The target is Greene101449_662, a UPF0102 family protein from Candidatus Peregrinibacteria. The binder is an antibody Fv with a heavy chain (HC) and a light chain (LC).

Target sequence: MADHLITGRNGEDVAMRYLLTSGYGLLGRNVRIARDELDLIVYDPVDGVIVFVEVKSRTINDPDFTPLLNFTDDKRACVARAAQRWIADQEKEWGWRIDLVLVAEGKVIDHLKDVNN

Starting design: VH: EVQLLESGGGVVQPGGSLRLSCAASGFTGRVLSENWVRQAPGRGLEWVSAIIVYSGSTYYADSVKGRFTISRDNSKNTLYLQMNSLRAEDTAVYYCAKKGRYEDEDGDYSVEWYWGQGTLVTVSS VL: DIVMTQSPLSLPVTPGEPASISCRSSQSSSPLRFEQVADWYLQKPGQSPQLLIYLTSYRASGVPDRFSGSGSGTDFTLKISRVEAEDVGVYYCMQNTEFPYTFGQGTRLEIK

Predicted structure:
Amino acid sequence: MADHLITGRNGEDVAMRYLLTSGYGLLGRNVRIARDELDLIVYDPVDGVIVFVEVKSRTINDPDFTPLLNFTDDKRACVARAAQRWIADQEKEWGWRIDLVLVAEGKVIDHLKDVNN
Amino acid sequence: EVQLLESGGGVVQPGGSLRLSCAASGFTGRVLSENWVRQAPGRGLEWVSAIIVYSGSTYYADSVKGRFTISRDNSKNTLYLQMNSLRAEDTAVYYCAKKGRYEDEDGDYSVEWYWGQGTLVTVSS
Amino acid sequence: DIVMTQSPLSLPVTPGEPASISCRSSQSSSPLRFEQVADWYLQKPGQSPQLLIYLTSYRASGVPDRFSGSGSGTDFTLKISRVEAEDVGVYYCMQNTEFPYTFGQGTRLEIK
């Protein structure tokens, strides 16, 4: 396998590596709940909550793009619905939030916390 | 260049106490946790204790809980291990080990574990 | 506590040939079911341990590409595609998914 294929990996792998090297614990990737899918589920040991991470990848030279404008009310509702179902399946009721991680050109360029509010 | 230097090892009788120090310099990335790991003569590695930098939370192996206390002095960038009620089975080389995250020039996220050279603790009567 | 079990414990290798070391983690008692990851360390004779692989499959800085790591579930593998004389030492897997962190017993790699 050529090295350039490794460096071209998708934005979810980049976001996962960023989060895990930042001290978060991995609970799930690409978790399907009914018709919805959660990109990453991690544990934030500082805040003591479950974090459902939506990953957005883009080309760094896209002039039409802001991260929050592409996290639509419909997408937020889908993620929140899947998050609530995932939480309900746990042995106890955990606190939780939704974060947005923006990836461009193989780098995390922004990490927006608690975008569900 | 990252440098970790342990000190404070020595010979002590069972029931005695020692305080280990680890002085650190040269870090350019973010330190996530600071750890003590020990290795008894001729044996494998055993994790002993950690302190999480951003929260101050501390964790201990069951074999040392209640006897050892990890702490740090941020102003001196020094990690400590206070070891009380020492037993013969605590005889080991003690390593200071720090886990850091860094972003390289290519933007890849990486982990580094930096290890000191170790300090010998001998518990014998 | 998660127990890490390595195999083999002794690994004599002819220079230039591949080597493979296995590590298996025991079941976690945590209420959260973390996906398990493992680190790999090499301790050369007379030296402190050095990190080879983190998060199961990522090479640490400066580690040659003949070293690779993989894993699925609780099973982890370190491979060396062609063993060199400088690879002699004891290899440890470590779980850092939950405290207390735990190491495997070590695998002594020797040139025969």

The site includes a target helix bearing Arg17, Tyr18, Leu20, Thr21 and Ser22, strand residues such as Leu26, Leu27 and Tyr43, and nearby loops. Numbering is sequential along each chain rather than by an antibody scheme. Binder residues are marked HC or LC, and unmarked residues are the target's.

All structures and outcomes here are computed, so read every effect on binding as a prediction. Each round makes one mutation in the reference, the best design so far.

## Round 1: HC R101Y

Problem: Is the target predicted to be bound less tightly after HC R101Y?

Solution: Yes, far less tightly. In CDR-H3, HC Arg101 rests against Thr21 and hydrogen-bonds to Ser22. With tyrosine, the antibody cannot be placed reliably, perhaps because a rigid ring fits poorly against the helix. Arginine stays.

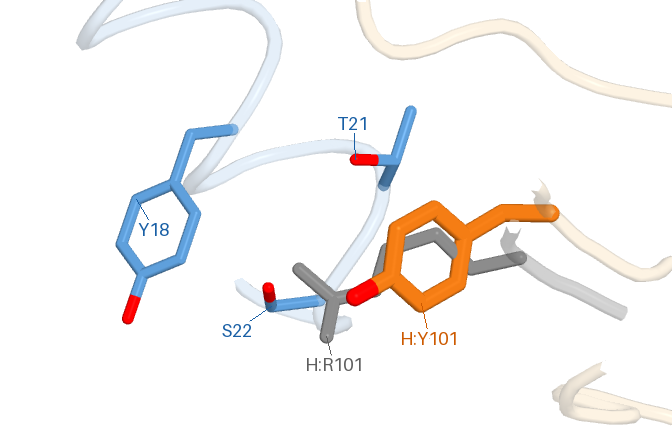
HC R101Y, with the old side chain gray, the new one orange, and target Tyr18, Thr21 and Ser22 blue. Here and below, any dashes link polar atoms that lie close in one sampled model; only those that persist from model to model count as bonds in the text.

## Round 2: LC R33K

Problem: How does predicted affinity change with LC R33K?

Solution: It holds steady. Either side chain at this CDR-L1 position only grazes Leu27, so exchanging positive residues alters little. The reference is unchanged.

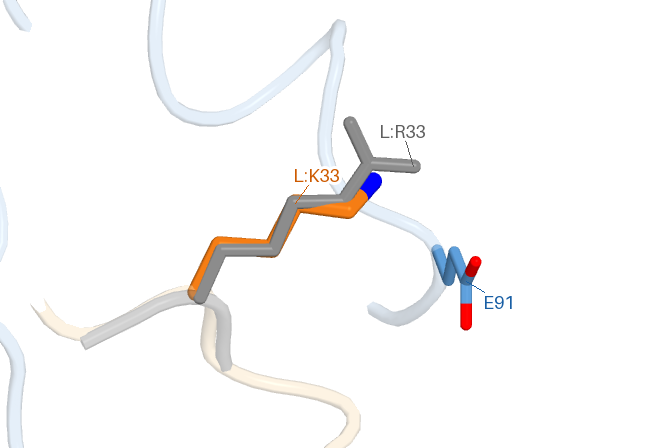
LC R33K with target Glu91.

## Round 3: HC Y109R

Problem: Any predicted binding penalty from HC Y109R?

Solution: Yes, a large one. HC Tyr109 in CDR-H3 lies against Tyr18 and Val108, hydrogen-bonds to the Val108 backbone, and bonds to Arg17 through its own backbone. Arginine leaves the complex uncertain, possibly because positive charge is unwelcome near Arg17. Tyrosine stays.

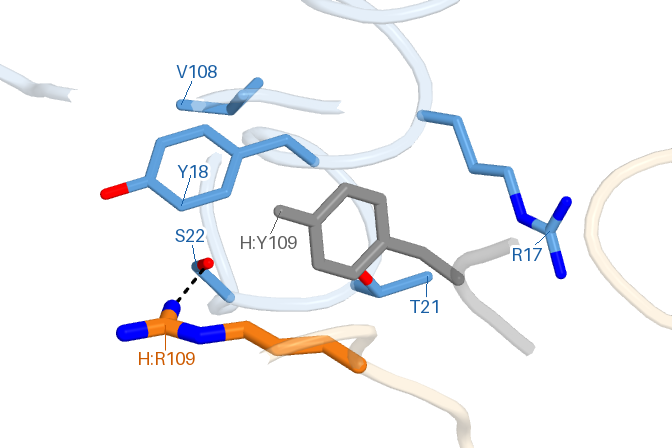
HC Y109R with target Arg17, Tyr18, Thr21, Ser22 and Val108.

## Round 4: LC Y54R

Problem: Is the LC Y54R variant expected to bind worse than the reference?

Solution: Yes, far worse. The framework residue LC Tyr54 only brushes Arg17 and Thr21, yet the variant has no dependable binding arrangement. Repulsion from Arg17 is plausible, though such light contacts cannot establish the cause. The mutation is dropped.

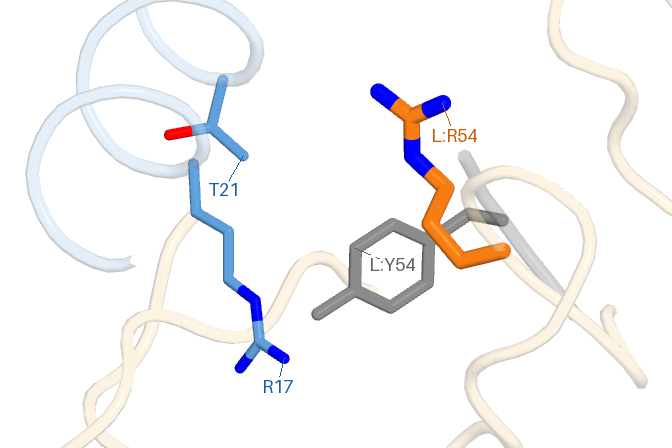
LC Y54R with target Arg17 and Thr21.

## Round 5: HC Y109M

Problem: Does HC Y109M loosen modelled binding?

Solution: No, it is about equally tight. Methionine gives up tyrosine's packing and hydrogen bonds and merely skims Arg17. Elsewhere, HC Arg101 gains packing against Ser22, while LC Pro31 loses it against Trp94. Tyrosine's particular contacts appear dispensable, but the reference stands.

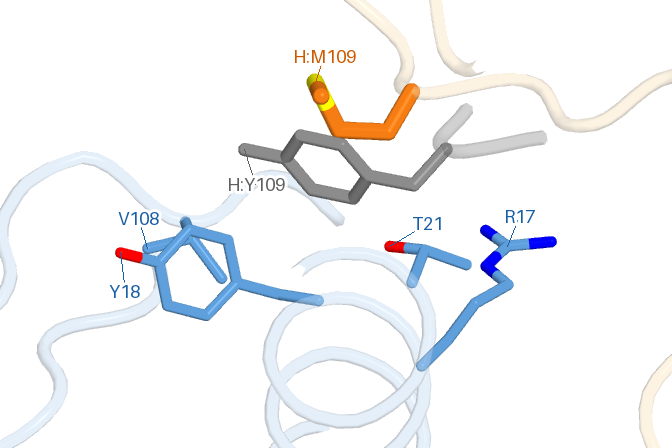
HC Y109M with target Arg17, Tyr18, Thr21 and Val108.

## Round 6: LC E35Q

Problem: What happens to predicted affinity with LC E35Q?

Solution: It falls. Both residues at this CDR-L1 position lean on Leu26 and hydrogen-bond with it backbone to backbone. These contacts do not explain the loss, which may reflect the missing negative charge. Glutamate stays.

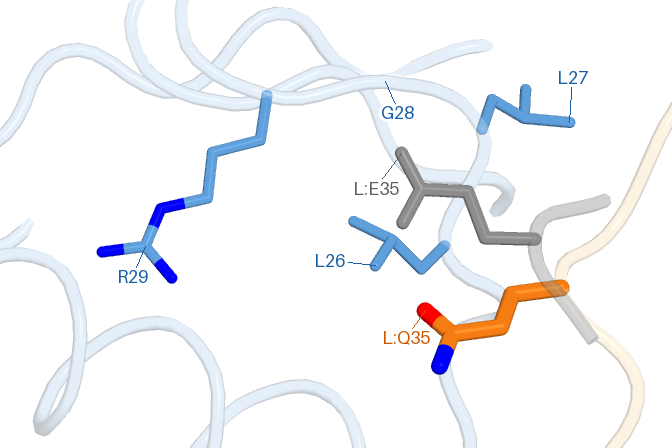
LC E35Q with target Leu26, Leu27, Gly28 and Arg29.

## Round 7: LC V37Y

Problem: Does LC V37Y carry a computed binding penalty?

Solution: No, it brings a bonus. LC Val37 in CDR-L1 makes no lasting target contact, whereas tyrosine reaches Leu20. The larger ring probably covers hydrophobic surface that valine leaves open. This variant becomes the reference.

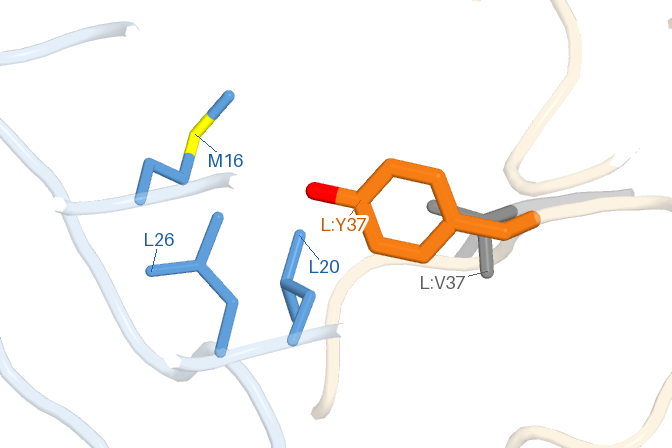
LC V37Y with target Met16, Leu20 and Leu26.

## Round 8: HC Y109H

Problem: Is HC Y109H predicted to make a worse binder than the reference?

Solution: No, an equivalent one. Histidine keeps the backbone hydrogen bond to Arg17 and the packing against Tyr18, but loses Val108. A smaller ring seems sufficient without being an advantage, so tyrosine remains.

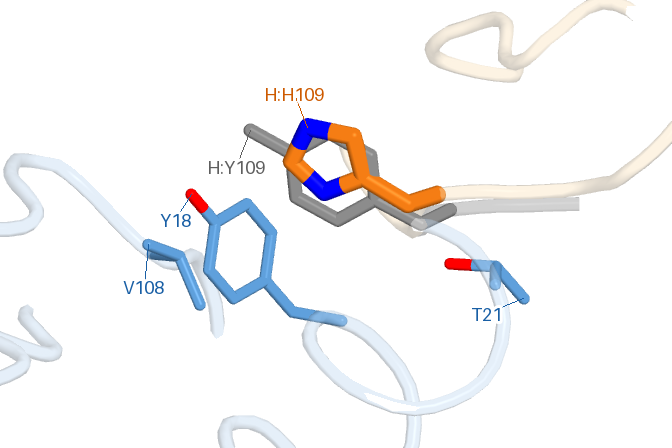
HC Y109H with target Tyr18, Thr21 and Val108.

## Round 9: HC R101Q

Problem: Should we expect the target to be held less tightly after HC R101Q?

Solution: No, more tightly. HC Arg101 now touches Tyr18 and Thr21 and hydrogen-bonds to Ser22. Glutamine both packs against and hydrogen-bonds to Thr21 and Ser22. Its shorter, neutral side chain ends in an amide that likely suits these small hydroxyl-bearing residues. The mutation joins the reference.

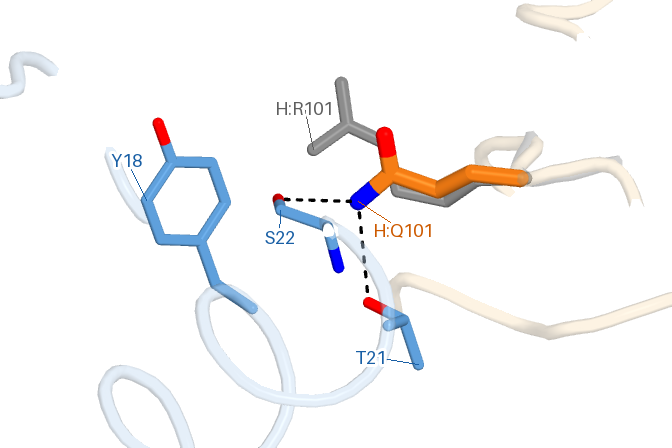
HC R101Q with target Tyr18, Thr21 and Ser22.

## Round 10: LC L55Y

Problem: How does predicted affinity respond to LC L55Y?

Solution: It falls sharply. LC Leu55 in CDR-L2 sits against Leu20. Tyrosine keeps that contact, reaches Thr21 and hydrogen-bonds to the Leu20 backbone. LC Tyr37 also gains Leu26, but HC Gln101 loses its packing against Ser22. The added bulk may shift the interface unfavorably despite the new contacts. Leucine stays.

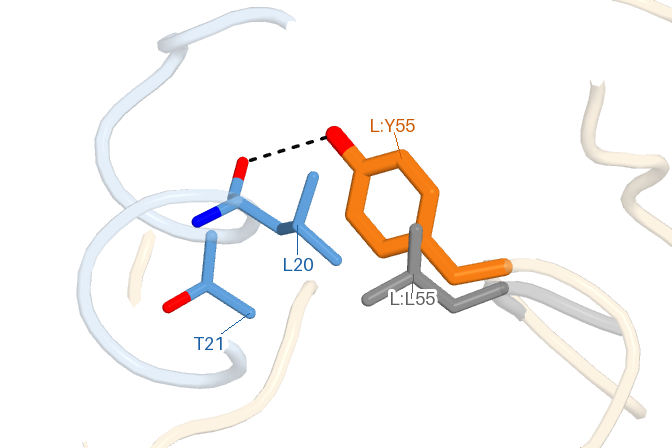
LC L55Y with target Leu20 and Thr21.

## Round 11: LC L32M

Problem: Any cost to modelled binding from LC L32M?

Solution: Yes, a heavy one. LC Leu32 in CDR-L1 nestles among Leu27, Tyr43, Ile50 and Trp94. Methionine meets the same partners, so contacts alone give no explanation. This hydrophobic pocket may prefer leucine's branched, less flexible shape. The mutation is discarded.

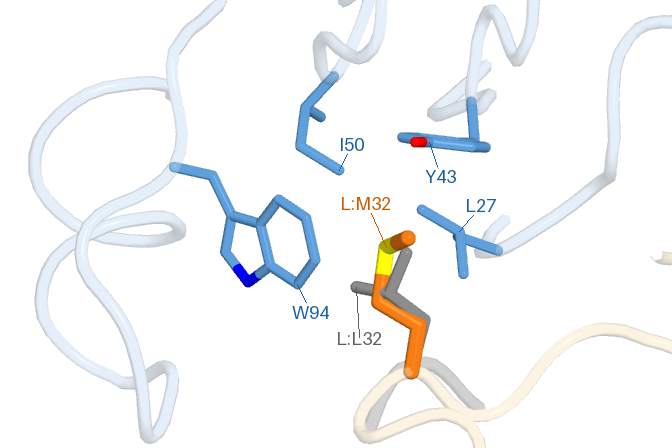
LC L32M with target Leu27, Tyr43, Ile50 and Trp94.

## Round 12: HC Y109V

Problem: Is the HC Y109V variant a worse predicted binder than the reference?

Solution: Yes, much worse. Valine keeps Tyr18 but loses Val108 and the backbone hydrogen bond to Arg17. LC Leu55 gains contact with Arg17, while HC Gln101 stops packing against Ser22. Methionine is tolerated without that hydrogen bond, so valine's short, beta-branched shape is a likelier cause. Tyrosine stays.

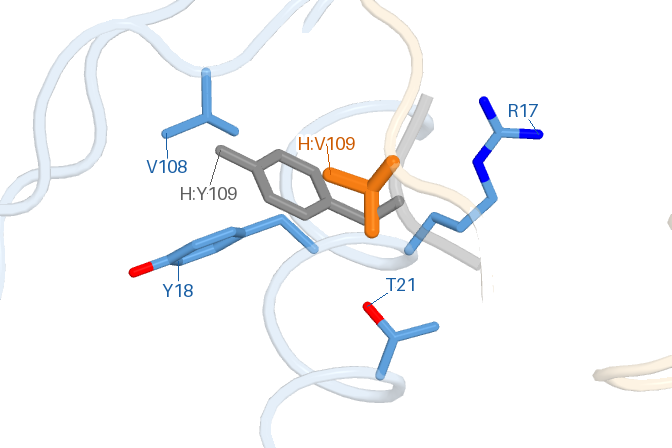
HC Y109V with target Arg17, Tyr18, Thr21 and Val108.

## Round 13: HC E103H

Problem: Is computed binding less tight after HC E103H?

Solution: No, about equally tight. HC Glu103 in CDR-H3 forms a salt bridge with Lys107, while histidine finds no consistent partner. Water may compete for those charges, leaving the bridge little net value. The reference keeps glutamate.

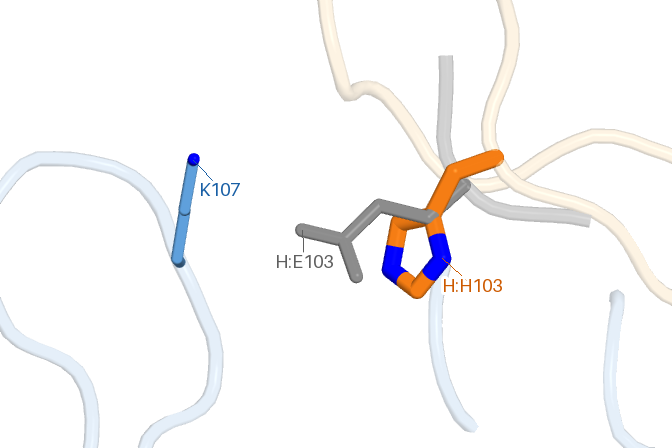
HC E103H with target Lys107.

## Round 14: LC R33P

Problem: What does LC R33P do to predicted affinity?

Solution: Affinity holds steady. LC Arg33 lightly brushes Leu26 and Leu27, whereas proline settles against Trp86, and HC Tyr109 gains packing against Arg17. Positive charge seems unnecessary at this position, but proline is not carried forward.

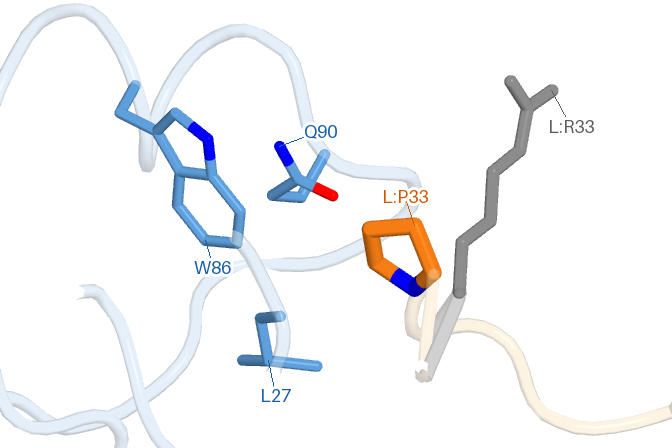
LC R33P with target Leu27, Trp86 and Gln90.

## Round 15: HC Y54E

Problem: Is a binding penalty expected from HC Y54E?

Solution: None; it's a bonus. Tyrosine and glutamate at this CDR-H2 position both rest on Val46, leaving the gain unexplained by contacts. Reduced bulk or longer-range electrostatics might contribute. This variant becomes the reference.

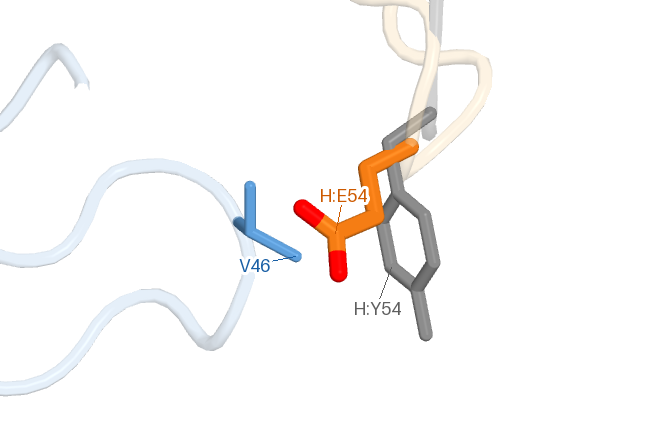
HC Y54E with target Val46.

## Round 16: HC V111I

Problem: Is the HC V111I variant predicted to bind worse than the reference?

Solution: No, it is equivalent. Both side chains at this CDR-H3 position lie against Thr21, and isoleucine's extra carbon finds no new partner. Valine remains.

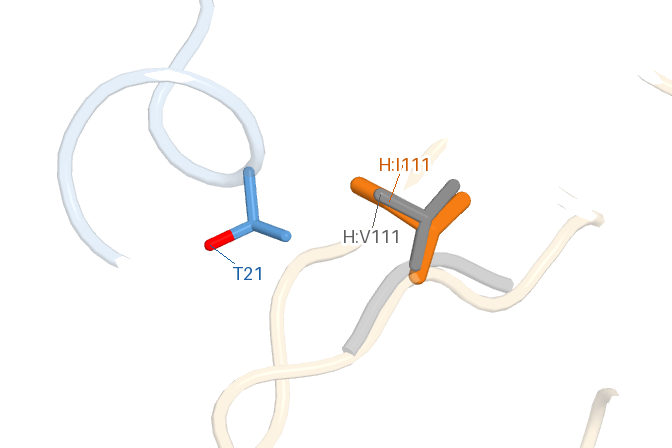
HC V111I with target Thr21.

## The resulting design

The best design combines LC V37Y, HC R101Q and HC Y54E. It is predicted to bind far better than the start, and its interface is modelled with confidence.

Final sequence: VH: EVQLLESGGGVVQPGGSLRLSCAASGFTGRVLSENWVRQAPGRGLEWVSAIIVESGSTYYADSVKGRFTISRDNSKNTLYLQMNSLRAEDTAVYYCAKKGQYEDEDGDYSVEWYWGQGTLVTVSS VL: DIVMTQSPLSLPVTPGEPASISCRSSQSSSPLRFEQYADWYLQKPGQSPQLLIYLTSYRASGVPDRFSGSGSGTDFTLKISRVEAEDVGVYYCMQNTEFPYTFGQGTRLEIK

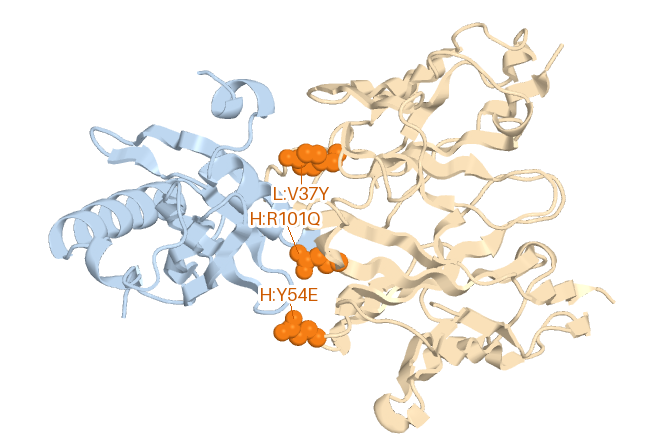
The final complex, with the target pale blue, the binder pale orange, and side chains that differ from the start as orange spheres.

## What this target wants

Along the target helix, the predictions favor an amide at HC 101 for Thr21 and Ser22, with LC Tyr37 and LC Leu55 covering Leu20. Beside them, HC 109 accepts tyrosine, histidine or methionine, and HC 111 takes valine or isoleucine.

Across the strands and loops, they favor LC Leu32 in the hydrophobic pocket, glutamate at LC 35 beside Leu26, and glutamate at HC 54 beside Val46. LC Pro31 and LC Phe34 add packing, though neither is varied here. LC 33 and HC 103 tolerate losing their charge.

The predictions argue against arginine at HC 109 or LC 54, tyrosine at HC 101 or LC 55, and valine at HC 109. Even conservative swaps, to methionine at LC 32 or glutamine at LC 35, lower predicted affinity while keeping the same partners.